Interviewer: What is the target?

Designer: A DUF1285 domain-containing protein from Alphaproteobacteria, possibly just one domain of it. The site is a largely hydrophobic patch of helix, strands and loops, with charged edges.

Interviewer: Here is the target sequence: MTQNLEEFDIHIASDGRWFHQGGEIKRPAIIKLFASVLSRDENGRYWLTTPVEKGEVTVEDAPFIITGLNSIHDVGEENPRLEMVDNVDRDFILGSGHPIFFKKDEKQGQTPYLRLNDGLTAKITRPVYYQLMDMVTHNSKGEMGVWSADEFIVLHT

And the starting minibinder, 67 residues long: DDDRDRDDDDERFRRIERRMDERDDEAEEEFLEFLADEFMSGSLRVRIIIEEFQEFMEAFEEAFERR

The predicted pose of the binder on its target:
């Protein structure tokens, strides 16, 4: 099947909004559909790829935003699983498979991100990060962090 | 030029549209399934989804709010 290279003129802003030719794409279901075919190549460029077309998407910061946090604690589990929810209603369990990392910004200090799949990332919103900080405890070494999926996730001081 | 496939898609879309006009709660879900099926098969392009189906959903929601 041959893919045609297209200029979609799609931009993802730092707050997770999607724009086409400067007009906001407002339907969450349409954004979720496009997100399902979004990828990042080895040069850090972003693409929508379908069976019949491929076109670059520009991304200001991260392509996704973490908008929610759920604590799932099944009977018999010692520690909860912390579920991060992104702006297209996808769920990711905080842990070694989807770690938190930080980027320094001279204006804003350290900004938290979640690693998703295939090199894609999501910026963690401040309300969600504050929810995470409310769950903070210390391990036996005195490190500050949270438990998720039987892993202790160190959060920096 | 396969007129049979286009006729089937047109009839499916018309049925969805009628059910949305009747405020069938499941019609929106069926529309989204239709959209996903056509997009993932390559029958709908990115631009068409943005320009035609987003506007369709906006008009539909405005009609619901006026009631």
């Amino acid at each position: 099947m041959t893919q045609n290279l297209e200029e979609f003129d799609i931009h993802i802003a730092s707050d997770g909004r999607w724009f086409h030719q400067g007009g906001e794409i407002k339907r969450p279901a349409i954004i979720k559909l496009f997100a399902s075919v979004l990828s990042r190549d080895e040069n850090g460029r972003y693409w929508l790829t379908t069976p019949v077309e491929k076109g670059e998407v520009t991304v200001e910061d991260a392509p996704f935003i973490i908008t929610g946090l759920n604590s799932i604690h099944d009977v018999g589990e010692e520690n909860p699983r912390l579920e991060m929810v992104d702006n297209v209603d996808r769920d990711f369990i905080l842990g070694s498979g989807h770690p938190i990392f930080f980027k320094k910004d001279e204006k804003q200090g350290q900004t938290p991100y979640l690693r998703l799949n295939d090199g894609l990332t999501a910026k963690i919103t401040r309300p969600v990060y504050y929810q995470l900080m409310d769950m903070v405890t210390h391990n036996s070494k005195g490190e500050m962090g949270v438990w998720s999926a039987d892993e202790f996730i160190v959060l920096h001081t | 030029d396969d007129d049979r496939d286009r006729d089937d898609d047109d009839e499916r879309f018309r049925r969805i549209e009628r059910r949305m006009d009747e405020r069938d709660d499941e019609a929106e879900e069926e529309f989204l399934e239709f959209l996903a099926d056509e997009f993932m098969s390559g029958s709908l392009r990115v631009r068409i989804i943005i320009e035609e189906f987003q506007e369709f959903m906006e008009a539909f929601e405005e009609a619901f709010e006026r009631r």

How do they meet?

Designer: Binder Phe39 in helix 1 and Val46, Ile49 and Ile50 in helix 2 gather around target Phe34. Arg45, in the binder's connecting loop, pairs with target Glu53. Every structure and outcome here is a computed prediction, with no binding measured.

Interviewer: Tell me whether D9A/M40L improves affinity.

Designer: Yes, predicted affinity improves, and this becomes the baseline. Binder position 9 makes no steady contact either way. Met40 rested on target Val37, whereas Leu40 only grazes Ser36, Val37 and Pro51. These contacts don't explain the gain.

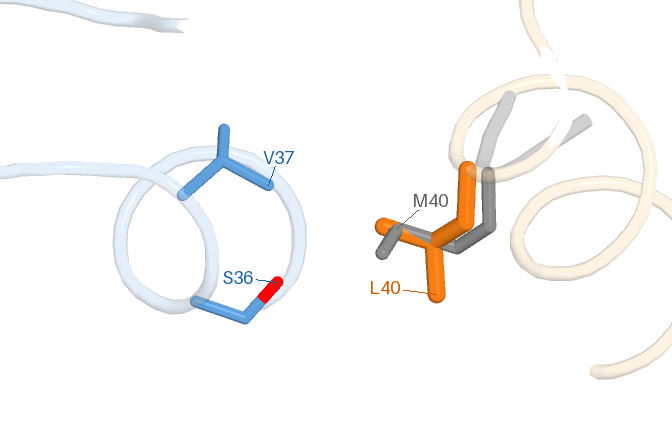
M40L near target Ser36 and Val37, with the old side chain gray, the new one orange and target residues blue. Here and below, any dashes link polar atoms that lie close in one sampled model; the text goes by what most predictions agree on, which may be fewer bonds.

Interviewer: With V46S/R47S as the only difference from the baseline, would binding stay the same?

Designer: No, it is predicted to decrease. Ser46 hydrogen-bonds to target Glu53 but gives up valine's packing on Phe8, probably a poor trade in a hydrophobic spot. Binder position 47 has little contact either way, while Arg45 loses its salt bridges to target Glu6 and Glu53.

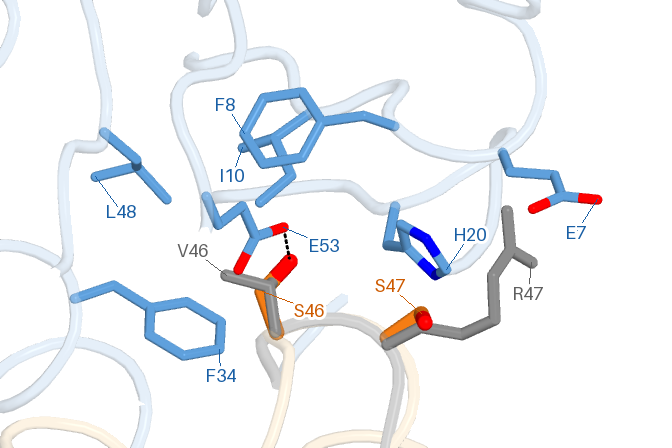
V46S/R47S with target Phe8, His20, Phe34 and Glu53.

Interviewer: Would I regret ordering Q54D/E58D?

Designer: Not really; predicted binding is about unchanged, so the baseline stays. Asp54 trades glutamine's packing and hydrogen bond for a salt bridge to target Arg27, while binder positions 58 and 61 lose theirs. The changes may cancel.

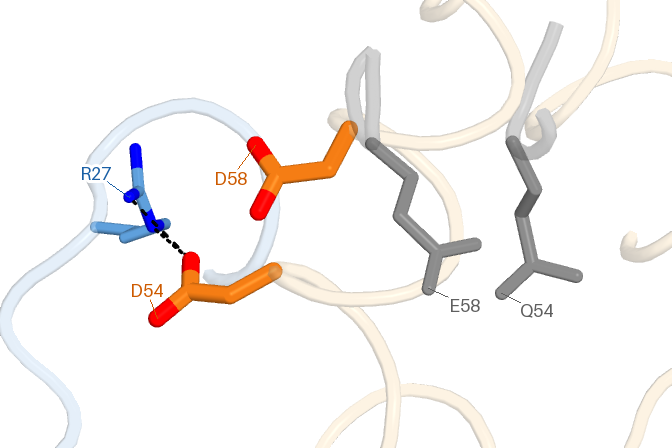
Q54D/E58D beside target Arg27, with the old binder laid onto the new pose.

Interviewer: Is L35V/V46D an improvement?

Designer: No, it's a large predicted step backward, with no reliable pose. Leu35 only brushed target Leu33, but Val46 sat against Phe8 and Phe34, where burying a charge is probably costly.

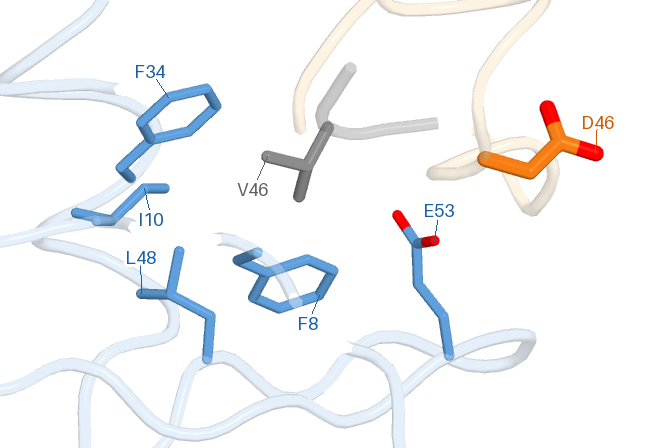
V46D overlaid on the earlier pose, near target Phe8, Phe34 and Glu53.

Interviewer: Does L32I/S41L/V46R raise affinity?

Designer: No, predicted affinity drops sharply, and placement becomes uncertain. Leu32 contacted target Ala29, and Ser41 grazed Pro51. A long, charged arginine may not fit valine's niche, though three mutations share the blame.

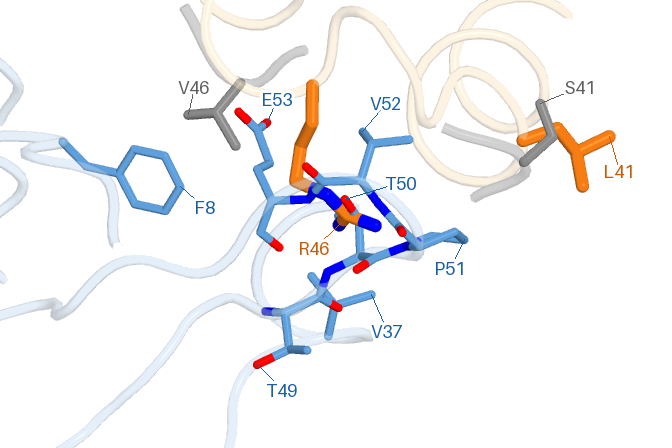
V46R and S41L overlaid on the earlier pose, near target Phe8, Pro51 and Glu53.

Interviewer: Would F53Y/Q54D leave binding the same?

Designer: No, it is predicted to increase, and both mutations join the baseline. Binder Phe53 hardly reached target Ile30; Tyr53 lies against Arg27, Ala29 and Ile30, and Asp54 pairs with Arg27. Tyrosine's ring and hydroxyl plausibly suit this partly polar edge, but neither mutation appears alone.

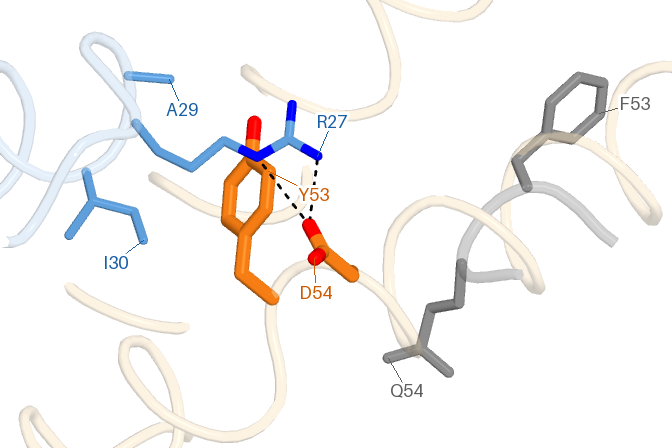
F53Y/Q54D at target Arg27, Ala29 and Ile30, with the old binder laid onto the new pose.

Interviewer: Is E22R/G42Y/Y53E an order I'd regret?

Designer: Probably; predicted binding is far worse, with no dependable pose. Glu22 had no steady contact, and Gly42 skimmed target Pro51 and Val52. Losing the ring at binder position 53 may hurt, as may crowding the loop.

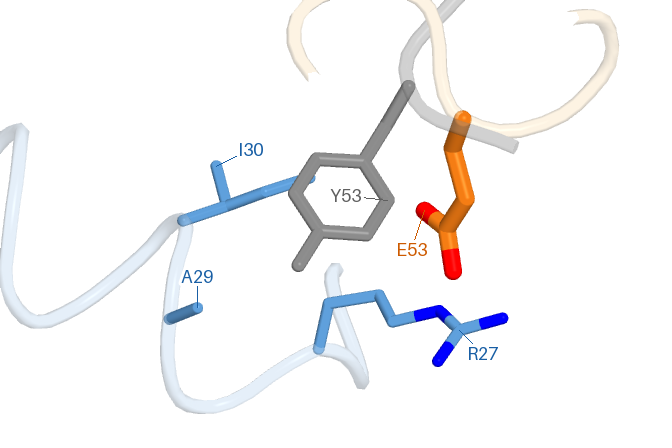
Y53E overlaid on the earlier pose, near target Arg27, Ala29 and Ile30.

Interviewer: Does V46S/E58D beat the baseline?

Designer: No, it's a big step back in the prediction, and no pose is trustworthy. Glu58 has no steady contact in this baseline, so I suspect the loss of Val46's packing on target Phe8, Phe34 and Leu48.

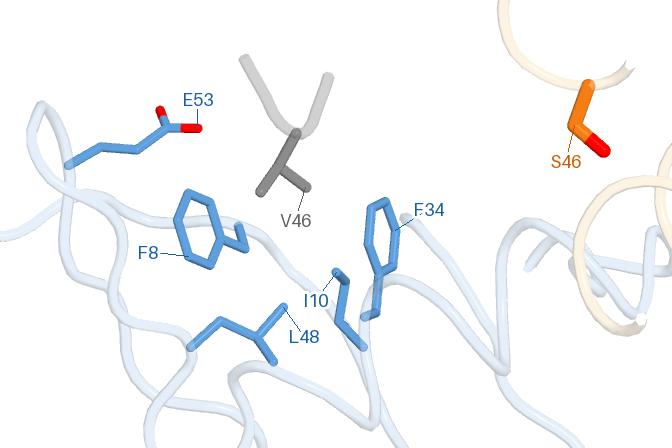
V46S overlaid on the earlier pose, near target Phe8, Phe34 and Leu48.

Interviewer: Tell me whether L32F/L35I/V46N improves affinity.

Designer: No, computed affinity falls steeply, leaving the pose unresolved. The two leucines lay by target Ala29 and Leu33. Their replacements stay hydrophobic, so the polar amide at binder position 46 seems the likelier problem.

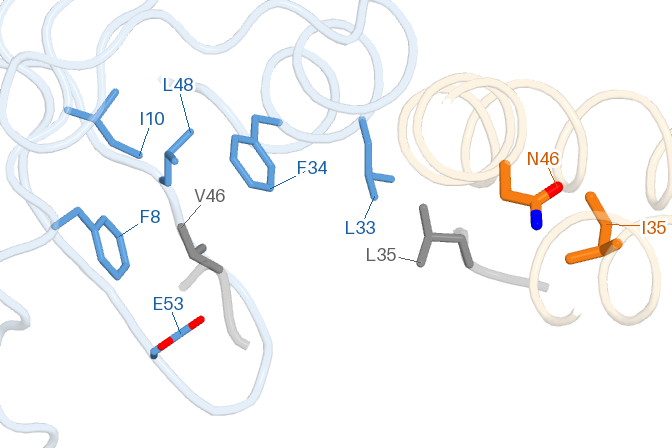
V46N and L35I overlaid on the earlier pose, near target Phe8, Leu33 and Phe34.

Interviewer: Would binding hold steady with V46N/I49V?

Designer: No, it is expected to decrease greatly, without a credible pose. Both original side chains contacted target Phe34, and Ile49 also met Ile30. Making one polar and shortening the other probably undermines that core.

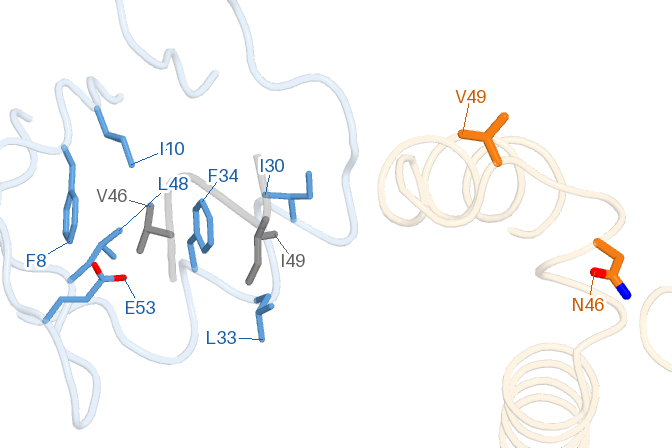
V46N/I49V overlaid on the earlier pose, near target Ile30 and Phe34.

Interviewer: Would I be sorry to order G42F/V46S?

Designer: Probably; modelled binding gets much worse, and the binder finds no convincing position. Serine again removes valine's hydrophobic surface, and phenylalanine may crowd the loop beside target Pro51 and Val52.

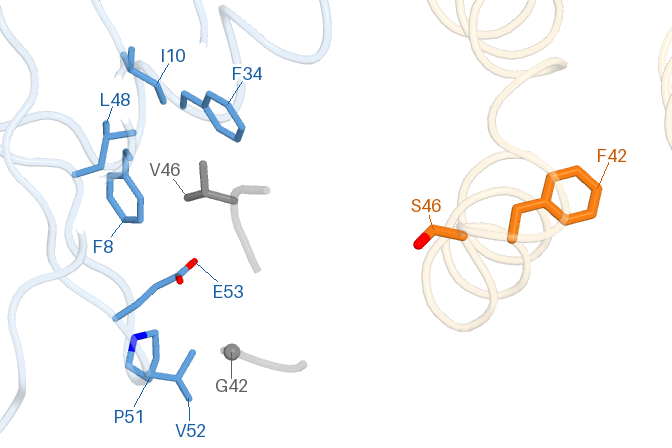
G42F/V46S overlaid on the earlier pose, near target Phe34, Pro51 and Val52.

Interviewer: Is F39M/I49Y a step forward?

Designer: No, it's a major predicted setback, with uncertain placement. Phe39 spanned target Leu33, Phe34, Val37 and Thr50. Methionine lacks its broad face, and tyrosine may be too bulky where Ile49 met target Ile30 and Phe34.

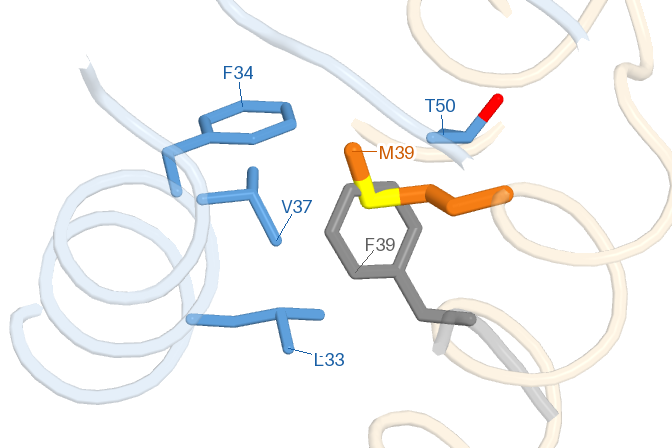
F39M with target Leu33, Phe34, Val37 and Thr50.

Interviewer: Does affinity improve with R45T/V46I?

Designer: No, predicted affinity is about steady, and the baseline stands. Ile46 keeps all of valine's contacts, including the backbone hydrogen bond to target Glu53. Thr45 still touches Glu53 but forms no salt bridges, suggesting those are dispensable here.

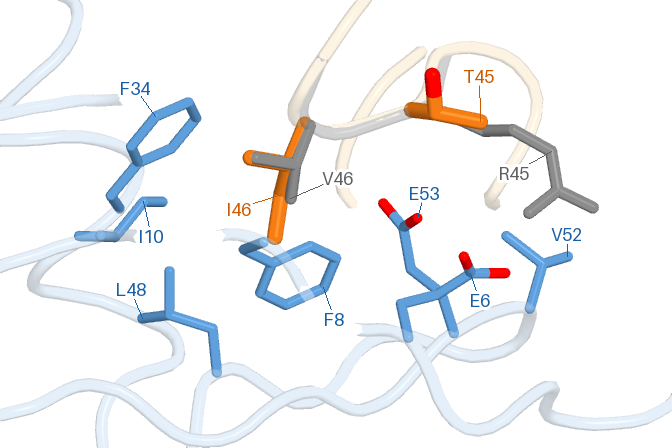
R45T/V46I with target Glu6, Phe8, Phe34 and Glu53.

Interviewer: If S41M/Y53V were the only change, would binding stay level?

Designer: No, the model has it decreasing. Met41, like serine, only brushes target Pro51. Val53 scarcely reaches target Arg27 and Ile30 and misses Ala29, which suggests that tyrosine's reach matters.

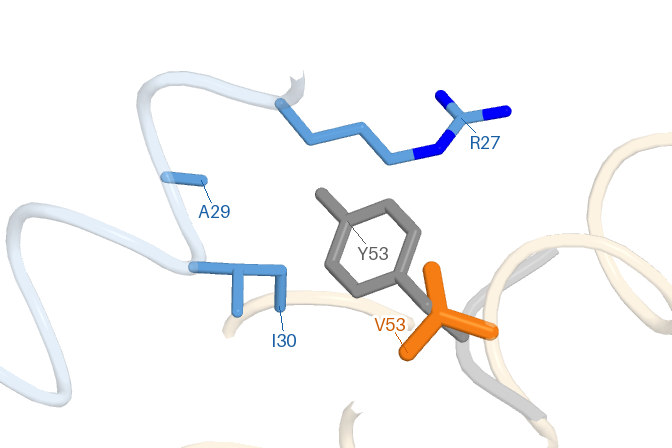
Y53V with target Arg27, Ala29 and Ile30.

Interviewer: Would I regret S41W/G42V/V46I?

Designer: Probably; predicted binding is far worse, with no settled pose. Ile46 was tolerated alongside Thr45, so suspicion falls on added bulk near target Pro51, or on losing glycine's flexibility in the binder's loop.

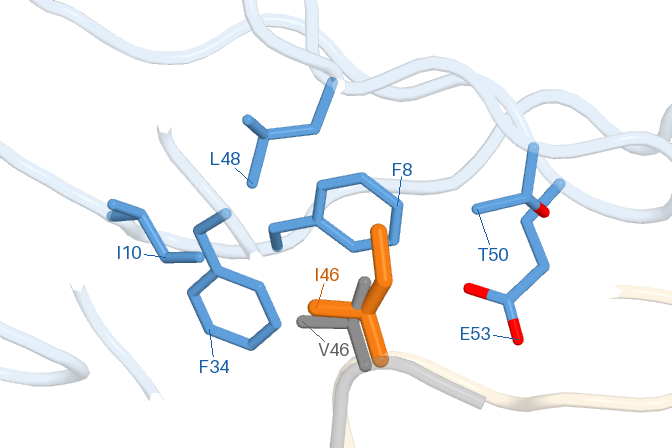
V46I with target Phe8, Phe34, Leu48 and Glu53.

Interviewer: Is F39D/G42E better than the baseline?

Designer: No, it's predicted to be much worse, and the pose is unreliable. Aspartate puts a charge where Phe39 covered target Leu33, Phe34 and Val37, which is probably unfavorable. The loop glycine goes too.

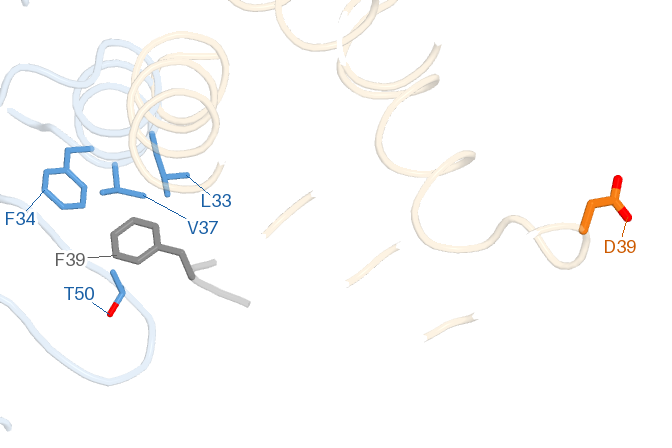
F39D overlaid on the earlier pose, near target Leu33, Phe34 and Val37.

Interviewer: Tell me whether R45P/V46A helps affinity.

Designer: No, predicted affinity drops a long way. Ala46 keeps target Phe8, Phe34 and the backbone hydrogen bond, but no longer packs against Leu48 or Glu53. Pro45 loses both salt bridges. An underfilled niche and a stiffened loop could each contribute.

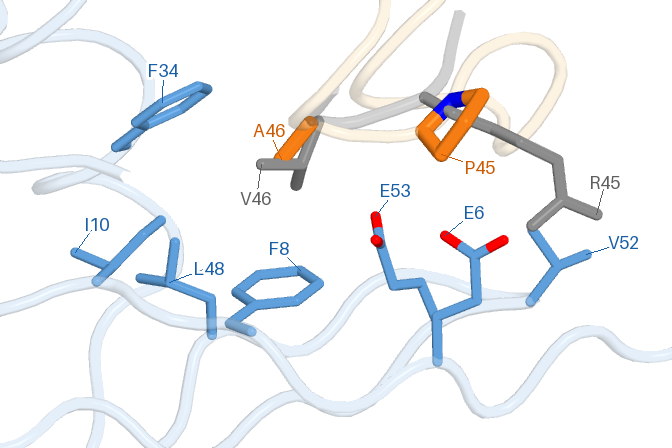
R45P/V46A with target Glu6, Phe8, Leu48 and Glu53.

Interviewer: Would binding be unchanged with L35M/F39L?

Designer: No, the prediction is a large decrease. Met35 preserves the contact with target Leu33, but Leu39 reaches only Leu33, losing Phe34, Val37 and Thr50. Hydrophobicity alone seems insufficient there.

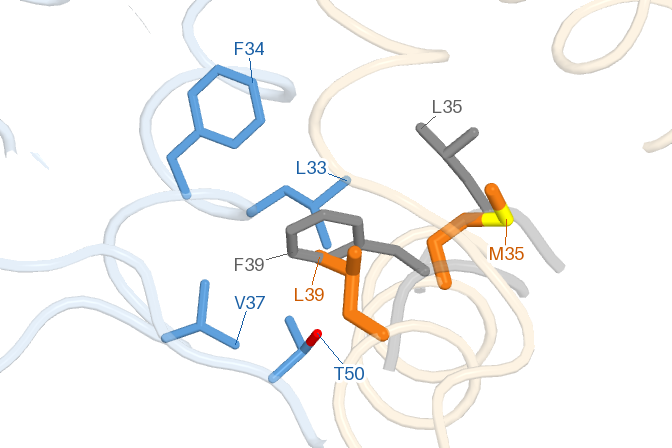
L35M/F39L with target Leu33, Phe34, Val37 and Thr50.

Interviewer: Is A36W/L40Y/S43N something I'd regret ordering?

Designer: No, it improves predicted binding and becomes the baseline. Ala36 just grazed target Leu33, whereas Trp36 lies across Lys32, Leu33 and Ser36. Tyr40 turns leucine's glancing contacts into packing on target Val37 and a hydrogen bond to Ser36. Binder position 43 still has no steady contact. The two rings plausibly help by covering more of the target's helix, though neither is isolated.

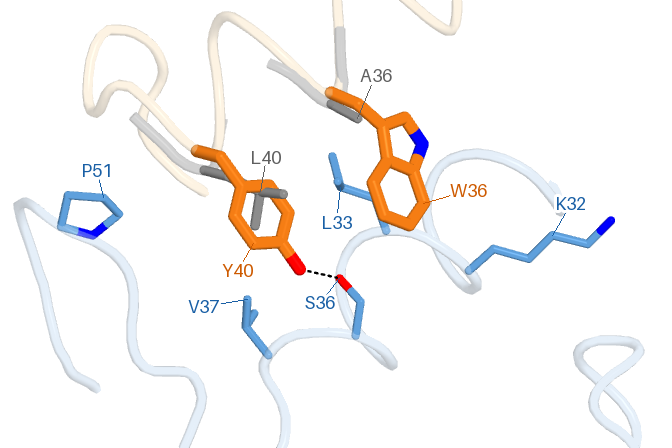
A36W and L40Y with target Lys32, Leu33, Ser36 and Val37.

Interviewer: Which design is best overall?

Designer: That one, carrying D9A/A36W/M40Y/S43N/F53Y/Q54D relative to the start. Its predicted binding is far better than the starting design's, and its modelled interface is confident.

Its sequence is: DDDRDRDDADERFRRIERRMDERDDEAEEEFLEFLWDEFYSGNLRVRIIIEEYDEFMEAFEEAFERR

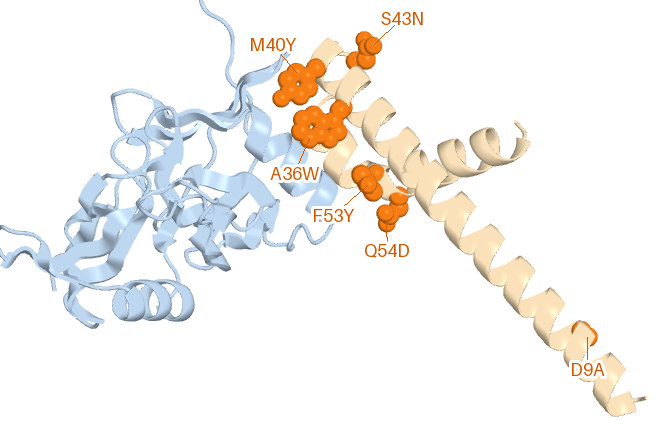
The final complex, with the target pale blue, the binder pale orange and side chains that differ from the start as orange spheres.

Interviewer: What does this target want from a binder?

Designer: The predictions favor a close-fitting hydrophobic core around target Phe34: binder Phe39, valine or isoleucine at 46, and isoleucines at 49 and 50, though 50 is never varied. Around it, they favor aromatic side chains at binder positions 36, 40 and 53, with Asp54 facing target Arg27. Arg45's salt bridges appear optional.

They disfavor polar, charged or undersized residues at binder position 46, losing the ring at 39 or 53, and replacing Gly42. Since every variant combines mutations, each of these preferences is an inference.